An exposed tryptophan stands at one end of this binding site, on a helix lined with leucine, valine and isoleucine. The target is a serine/threonine protein kinase from Microcystis, possibly just one domain of it. The structures and binding changes described here are computed from predicted interfaces, and none is measured.

Target sequence: MREQPIPSNQEEEWLANLVAEKIIQDWEMQDQPEHLKTIQERLLQSPNRTQLLTLYRQILHQEAIQIDNNPYLPELFLSGLVVKRHGKIDVHNRIYQTIFNNDWLERSLF

Starting binder: PSEKELRRERLSYYVQGYFNGYLDGAMYTKGYSLPKKERSKYLDKILKMFEPIYDEIIKQDKEVGKELRNSFKKNIDKLR

Computed backbone of the complex, before any changes:
Amino acid sequence: MREQPIPSNQEEEWLANLVAEKIIQDWEMQDQPEHLKTIQERLLQSPNRTQLLTLYRQILHQEAIQIDNNPYLPELFLSGLVVKRHGKIDVHNRIYQTIFNNDWLERSLF
Amino acid sequence: PSEKELRRERLSYYVQGYFNGYLDGAMYTKGYSLPKKERSKYLDKILKMFEPIYDEIIKQDKEVGKELRNSFKKNIDKLR
Repeated sequence: MREQPIPSNQEEEWLANLVAEKIIQDWEMQDQPEHLKTIQERLLQSPNRTQLLTLYRQILHQEAIQIDNNPYLPELFLSGLVVKRHGKIDVHNRIYQTIFNNDWLERSLF
Repeated sequence: PSEKELRRERLSYYVQGYFNGYLDGAMYTKGYSLPKKERSKYLDKILKMFEPIYDEIIKQDKEVGKELRNSFKKNIDKLR
């Protein structure tokens, strides 16, 4: 139980730590986030798995992506993992970014 | 605006972005394809998932925490 108030101007970090502690820890063992398993299966069971994960790694690290000519980008969008905002491709939300992070990528690319 | 009011606005901004972003992703990934009865159960699980976080926010600011929880529940109810 936290006994201290939120530090001034640190609401985002406080919330992110709380989400990590209460939701993200052991997400694979929880039944509630069933859609996360759906996203994972769409990527890992695809015949284009390596290409999808390589593309996602570029997006996660905010590397330049050639949108018009990437044949795997439509499938990555259909997975639900990424979204186009303000002309850029980004991870759909911060919880996805925390779960489908570099450690997850390393395990999934084997 | 007071420091307390600015803090509430920042907290509300981050909470709504986090949780509504997740909810939107969950709907596009799976929720919209579920039959209505199963969608409602799916949404209940999402609501329950965030309850411990709203409990912690309520400890910090009861009014803001309850307001944010009710807003999130209202958004979920619209999707059922």

The binder has 80 residues and meets the target mainly through two helices. Each step makes two substitutions in the working design, the best so far, and is compared with it. Substitutions are always in the binder.

The first step pairs R7W with I57R. In helix 1, R7 hydrogen-bonds to the backbone of target I6 and rests on target E11; in helix 2, I57 lies against the tryptophan, target W14. The variant is predicted to bind worse. Binder W7 keeps only the E11 contact, and R57 finds no steady partner. Losing the hydrogen bond or the nonpolar cover on W14 could each be responsible.

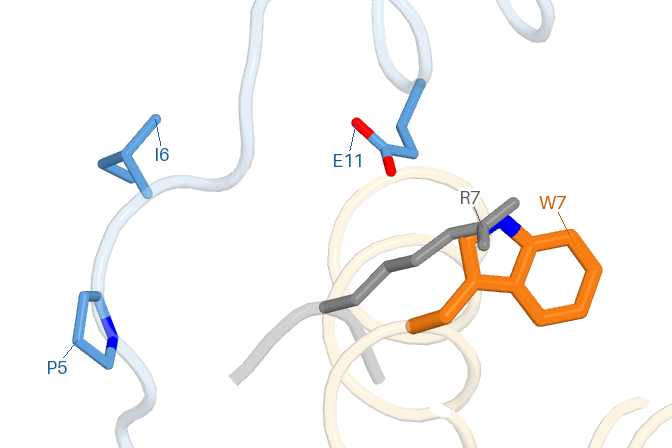
R7W near target P5, I6 and E11, with the old side chain gray, the new one orange and target residues blue. Only one of the repeated predictions is pictured each time, with dashes for its possible hydrogen bonds; the discussion ignores those that don't recur across predictions.

Next come D24F, where the helix 1 aspartate leans on target H92, and F50L, where the helix 2 ring touches target I23 and I95. The pair is predicted to be harmless. Binder F24 only grazes H92 and L50 loses I95, but binder F19 now reaches target V19 and I95, perhaps compensating. The starting sequence remains the working design.

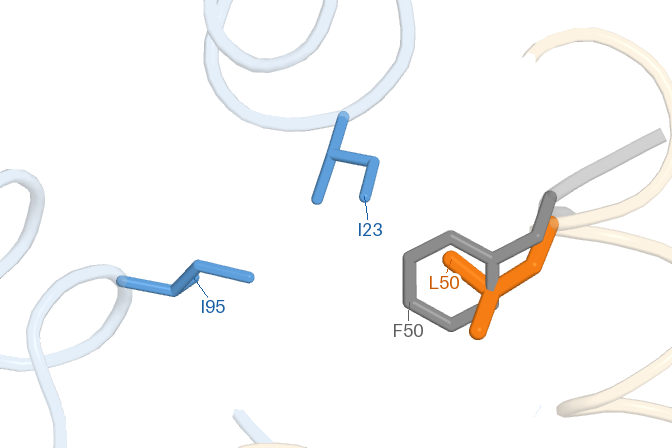
F50L with target I23 and I95.

E3K changes a helix 1 residue with no steady target contact, while I57L alters the side chain on target W14. Predicted binding is about the same. Binder K3 is still unengaged and L57 still covers the tryptophan, suggesting that either aliphatic shape serves. Neither is kept.

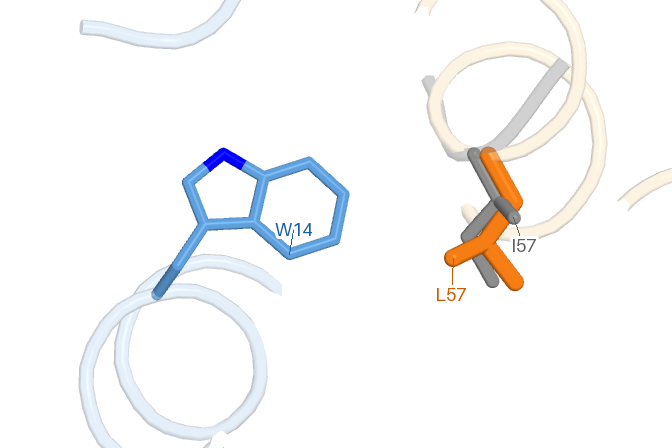
I57L beside target W14.

Two helix 1 substitutions follow: V15M, at a valine touching target L15, and Y28R, at a tyrosine without a steady partner. The result is expected to be a stronger binder and becomes the working design. Binder M15 stays on L15, R28 brushes target H92, and binder Y14 gains a hydrogen bond to target E12. Flexible methionine may fit the leucine better, though neither substitution is tested alone.

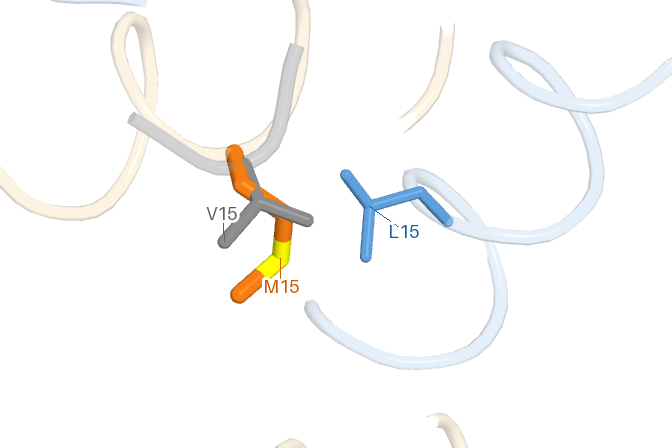
V15M against target L15.

Y18F removes the hydroxyl from a helix 1 ring set among target L15, V19, R94 and I95. It comes with K30E, at a loop lysine that barely reaches target E34. Together they are predicted to be harmless, and the working design stands. Binder F18 keeps those neighbours and adds target A16, while E30 meets target T38. The ring probably matters more than its hydroxyl.

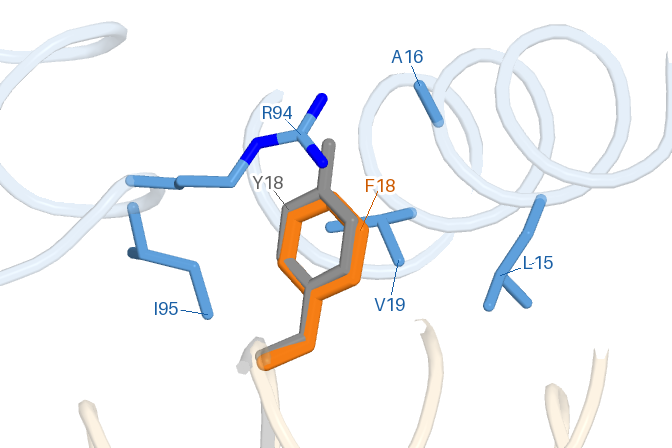
Y18F among target L15, A16, V19, R94 and I95.

G21H adds a side chain where helix 1 makes a backbone hydrogen bond to target N93, and M49G removes one that rests on target I23 and Q32. The variant is predicted to bind about as well and is not adopted. Binder H21 only skims H92 and N93, and G49 hardly reaches I23. The contacts do not explain why these losses are tolerated.

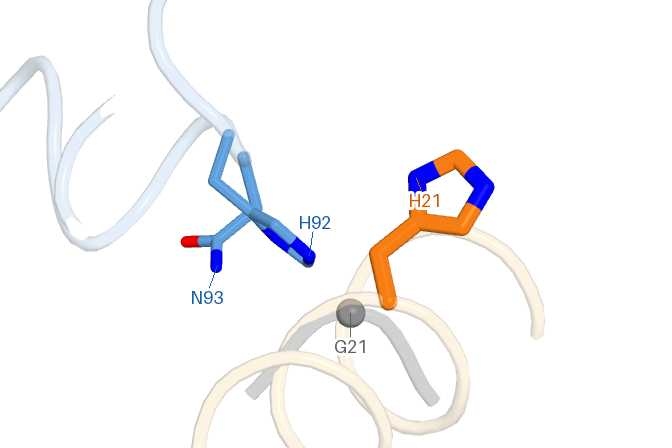
G21H next to target H92 and N93.

Y14M and Y22H replace two helix 1 tyrosines, the first hydrogen-bonded to target E12, the second nestled against target H35, L36 and I95. This step is predicted to be harmful. Binder M14 touches E12 and target L15 without the hydrogen bond. H22 keeps the old neighbours, adds target Y96 and hydrogen-bonds to H35. A smaller, more polar ring may suit this partly nonpolar pocket less, although the contacts alone do not show it.

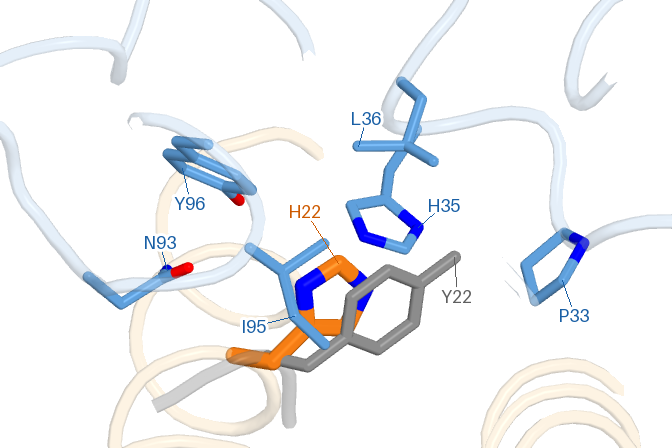
Y22H with target P33, H35, L36, N93, I95 and Y96.

Y22V changes the same pocket residue, now with T29D, at a helix 1 threonine that touches target H35 and T38 and makes a backbone hydrogen bond to target R42. The variant is predicted to bind far more weakly. Binder V22 reaches only I95, and binder G25 loses its backbone hydrogen bond to target Y96. D29 forms a salt bridge with R42, which apparently cannot offset the losses.

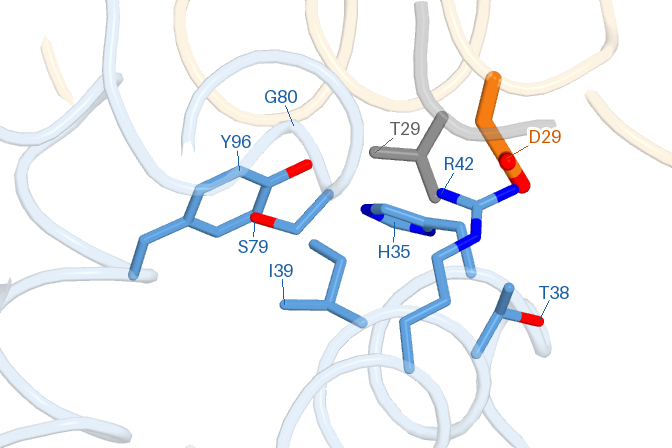
T29D near target H35, T38, I39, R42, S79, G80 and Y96.

In helix 2, Y42Q and P52Q replace residues lying on target P33 and K22, respectively. Predicted binding is essentially unchanged, so the working design stays. Both glutamines keep those contacts, and binder Q52 adds a hydrogen bond to target Q30. Hydrogen bonds to target N9 and Y96 disappear elsewhere, so gains and losses may cancel.

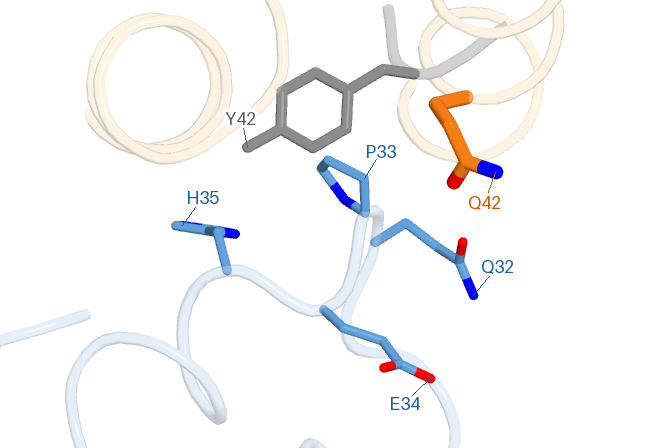
Y42Q beside target Q32, P33, E34 and H35.

G21H returns, at the glycine bonded to target N93, together with Y42R, at the tyrosine on target P33. This combination is expected to be a weaker binder. Binder H21 presses on N93 without the backbone hydrogen bond, and the new arginine stays on P33. Since G21H was tolerated with another partner, suspicion falls on the added charge, though the pairing itself may matter.

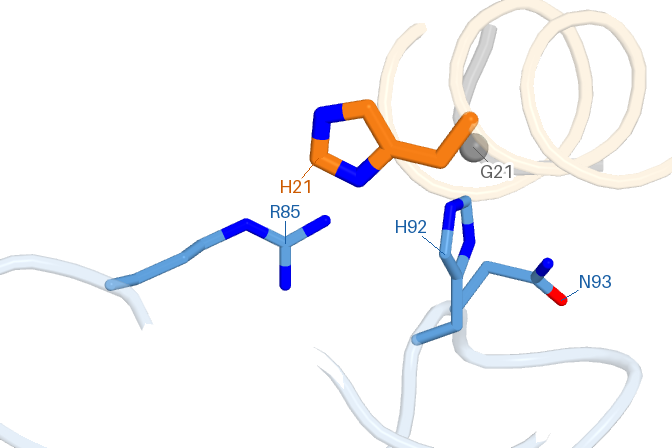
G21H with target R85, H92 and N93.

Y14Q alters the tyrosine bonded to target E12, and E56K reverses the charge of a helix 2 residue on target W14 and L18. The step is predicted to be harmless and is not carried forward. Binder Q14 still touches E12 but hydrogen-bonds to target R94 instead, while K56 keeps only L18. One polar contact seems able to replace another here.

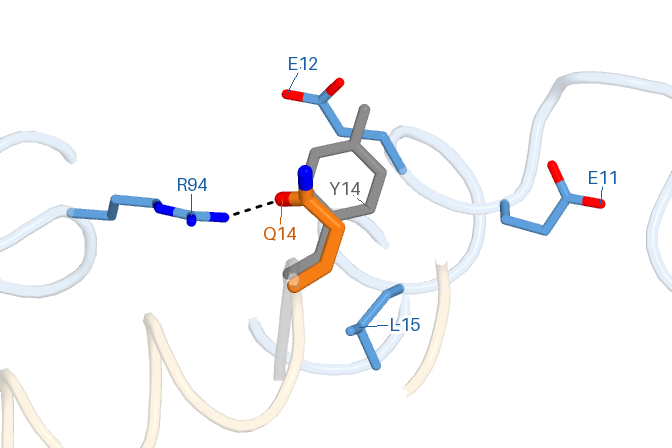
Y14Q among target E11, E12, L15 and R94.

F50L, at the ring on target I23 and I95, is now combined with E56I, at the glutamate on target W14 and L18. The variant is predicted to bind more weakly. Binder L50 again loses I95, while I56 keeps both neighbours and adds target E3. Binder Q60 slips off W14 and the hydrogen bond to target E12 goes. F50L was tolerated earlier, so the branched isoleucine may be disturbing nearby packing.

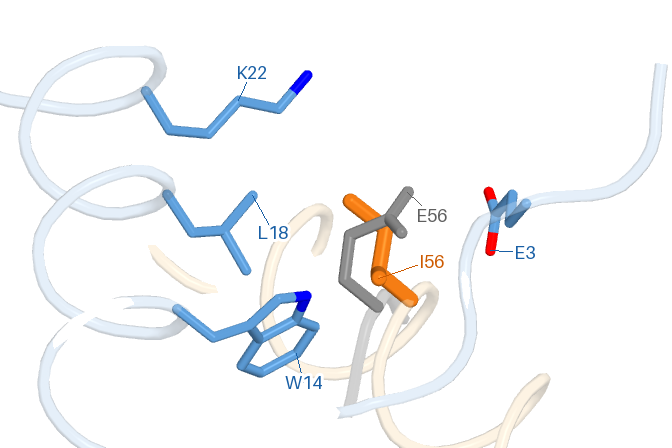
E56I with target E3, W14, L18 and K22.

K30H changes the loop lysine that grazes target E34, and Y42M the tyrosine on target P33. The variant is expected to be an equally good binder, leaving the working design in place. Binder H30 settles against target H35 and hydrogen-bonds to target T38, while M42 keeps P33. These added contacts at the rim appear to be worth little.

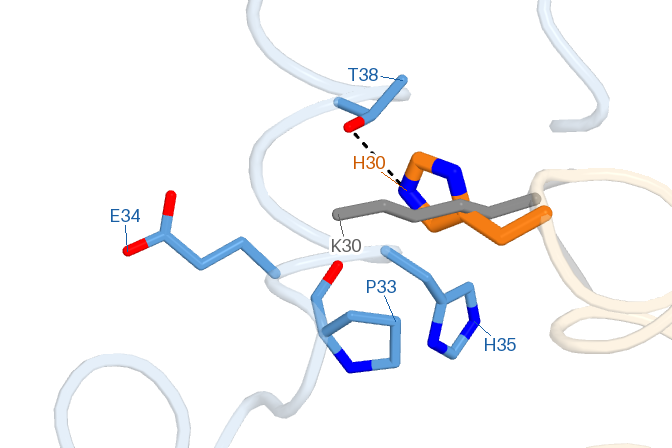
K30H near target P33, E34, H35 and T38.

Y22V is tried with E56D, shortening both the residue on target H35, L36 and I95 and the one on target W14 and L18. The pair is predicted to be harmful. Binder V22 again holds only I95, and the hydrogen bonds to target Y96 and E12 are lost. D56 gives up W14 and forms a salt bridge with target K22. An underfilled pocket plausibly contributes to both valine results.

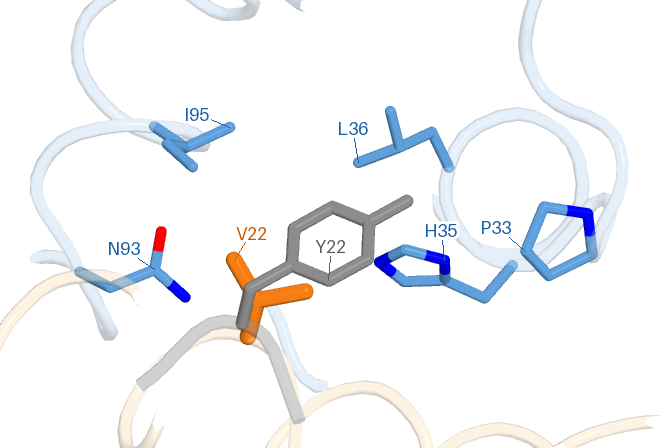
Y22V with target P33, H35, L36, N93 and I95.

R7P replaces the arginine on target I6 and E11, and Y22F strips the hydroxyl from the ring on target H35, L36 and I95. The variant is predicted to bind worse. Binder P7 keeps only E11. F22 retains its neighbours and adds target Y96, yet the hydrogen bonds to Y96 and target E12 vanish. Proline may distort helix 1, or the hydroxyl may matter in a way the contacts miss.

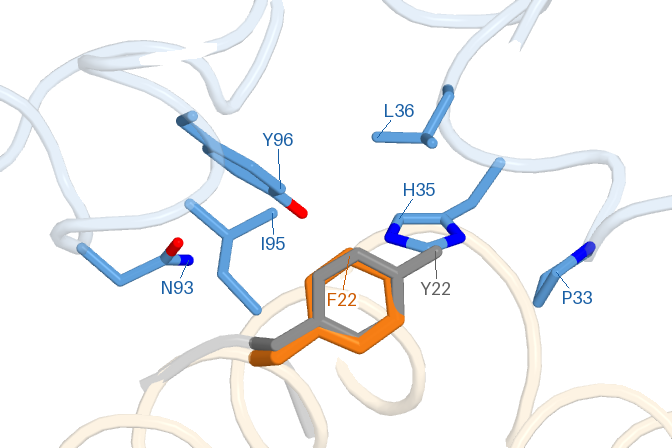
Y22F among target P33, H35, L36, N93, I95 and Y96.

D24S and G25A are neighbours in helix 1, where the aspartate hydrogen-bonds to target H92 and the glycine backbone to target Y96. The result is expected to be a much weaker binder. Both bonds are lost: binder S24 scarcely reaches H92, and A25 presses against H92 and Y96. Because D24F was tolerated earlier, the likelier cause is alanine's methyl group crowding a close approach.

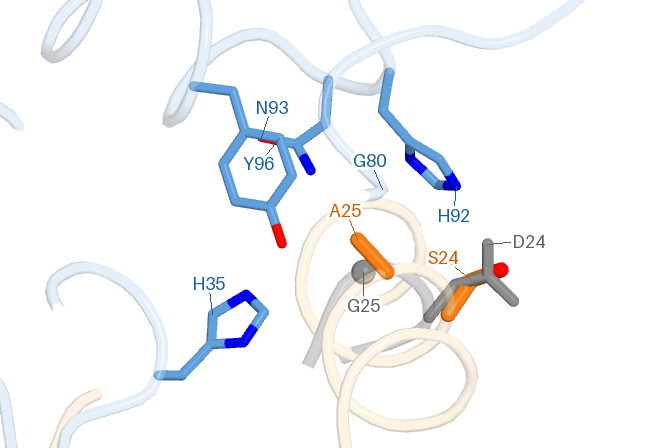
G25A and D24S near target H35, G80, H92, N93 and Y96.

I53R changes a helix 2 residue surrounded by target L18, V19, K22 and I23. Q60I changes one that hydrogen-bonds to the backbone of target Q4 and I6 and touches target P5 and W14. The variant is predicted to bind far worse, and its placement is too uncertain for new contacts to be read. Burying a charge and removing a hydrogen-bonding amide are both plausible causes.

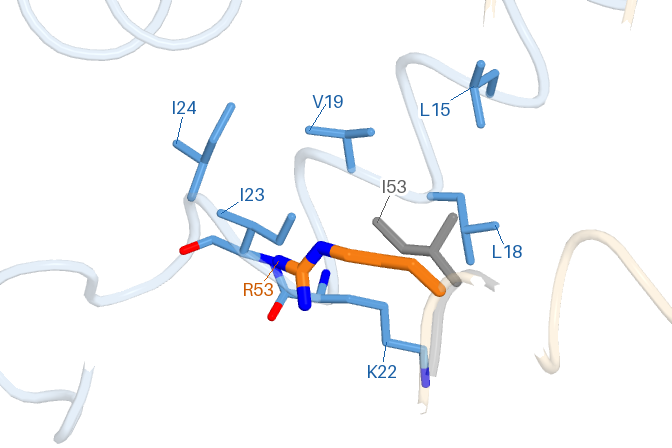
I53R, laid onto the earlier design's pose, with target L15, L18, V19, K22, I23 and I24.

R10K alters a helix 1 arginine that hydrogen-bonds to target N9 and forms a salt bridge with target E11. I53V trims the isoleucine among target L18, V19, K22 and I23. The variant is predicted to bind more tightly and becomes the working design. Binder K10 keeps both polar links, V53 loses only V19, and binder I57 gains target L15. The smaller valine may let helix 2 settle closer, but the credit belongs to the pair.

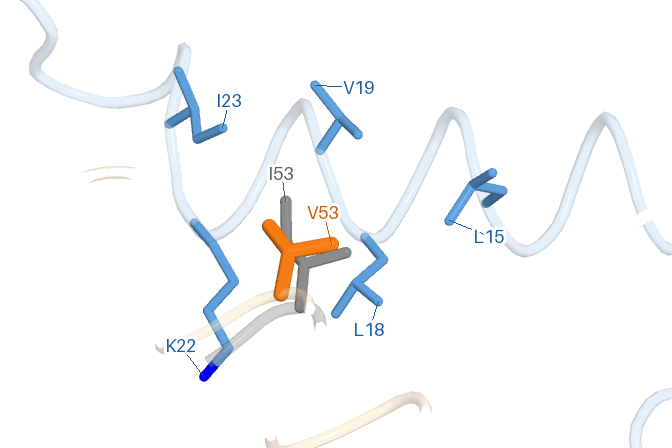
I53V against target L15, L18, V19, K22 and I23.

K30H is paired with Y42E, at positions that respectively graze and rest on target P33. The step is predicted to be harmful. Binder H30 touches target H35, and E42 hydrogen-bonds to the backbone of target E34 and H35, while binder I46 loses P33. As with arginine, a charge may be unwelcome where neutral glutamine and methionine were tolerated.

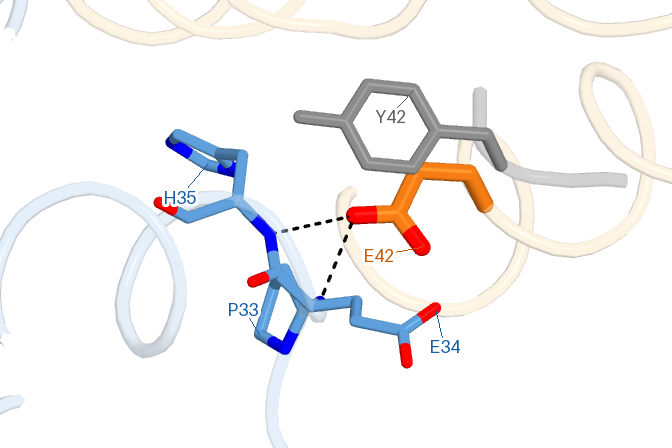
Y42E beside target P33, E34 and H35.

The best design overall carries R10K, V15M, Y28R and I53V. It is predicted to bind far better than the start, with a confidently modelled interface.

Final binder: PSEKELRREKLSYYMQGYFNGYLDGAMRTKGYSLPKKERSKYLDKILKMFEPVYDEIIKQDKEVGKELRNSFKKNIDKLR

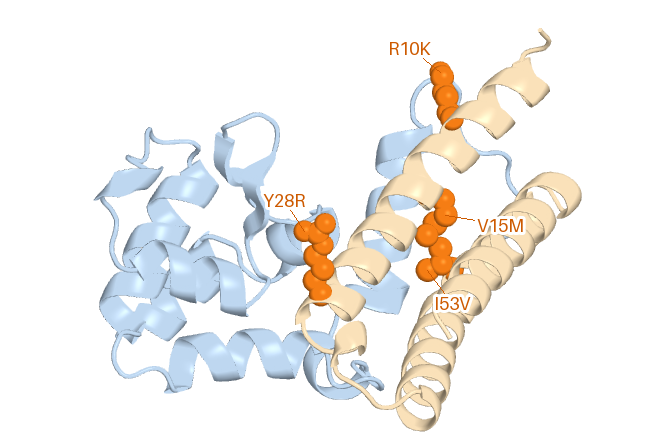
The final complex, with the target pale blue, the binder pale orange and side chains that differ from the start as orange spheres.

The predictions favor nonpolar cover for the target's W14, L15, L18, V19 and I23: methionine at binder position 15, an aromatic ring at 18, valine at 53, and isoleucine or leucine at 57. They favor tyrosine at 22, against target H35, L36 and I95, and glycine at 25, beside target Y96. The best design also retains R7 and Q60 near the target's N-terminus, with a positive side chain at 10 for target E11.

Binder positions 30 and 52 appear more forgiving, as does 42 if it stays neutral. The predictions argue against charges at 53 or 57, a small side chain at 22 and added bulk at 25, and new salt bridges do not rescue variants that lose packing. Since all substitutions come in pairs, each single-position preference is an inference.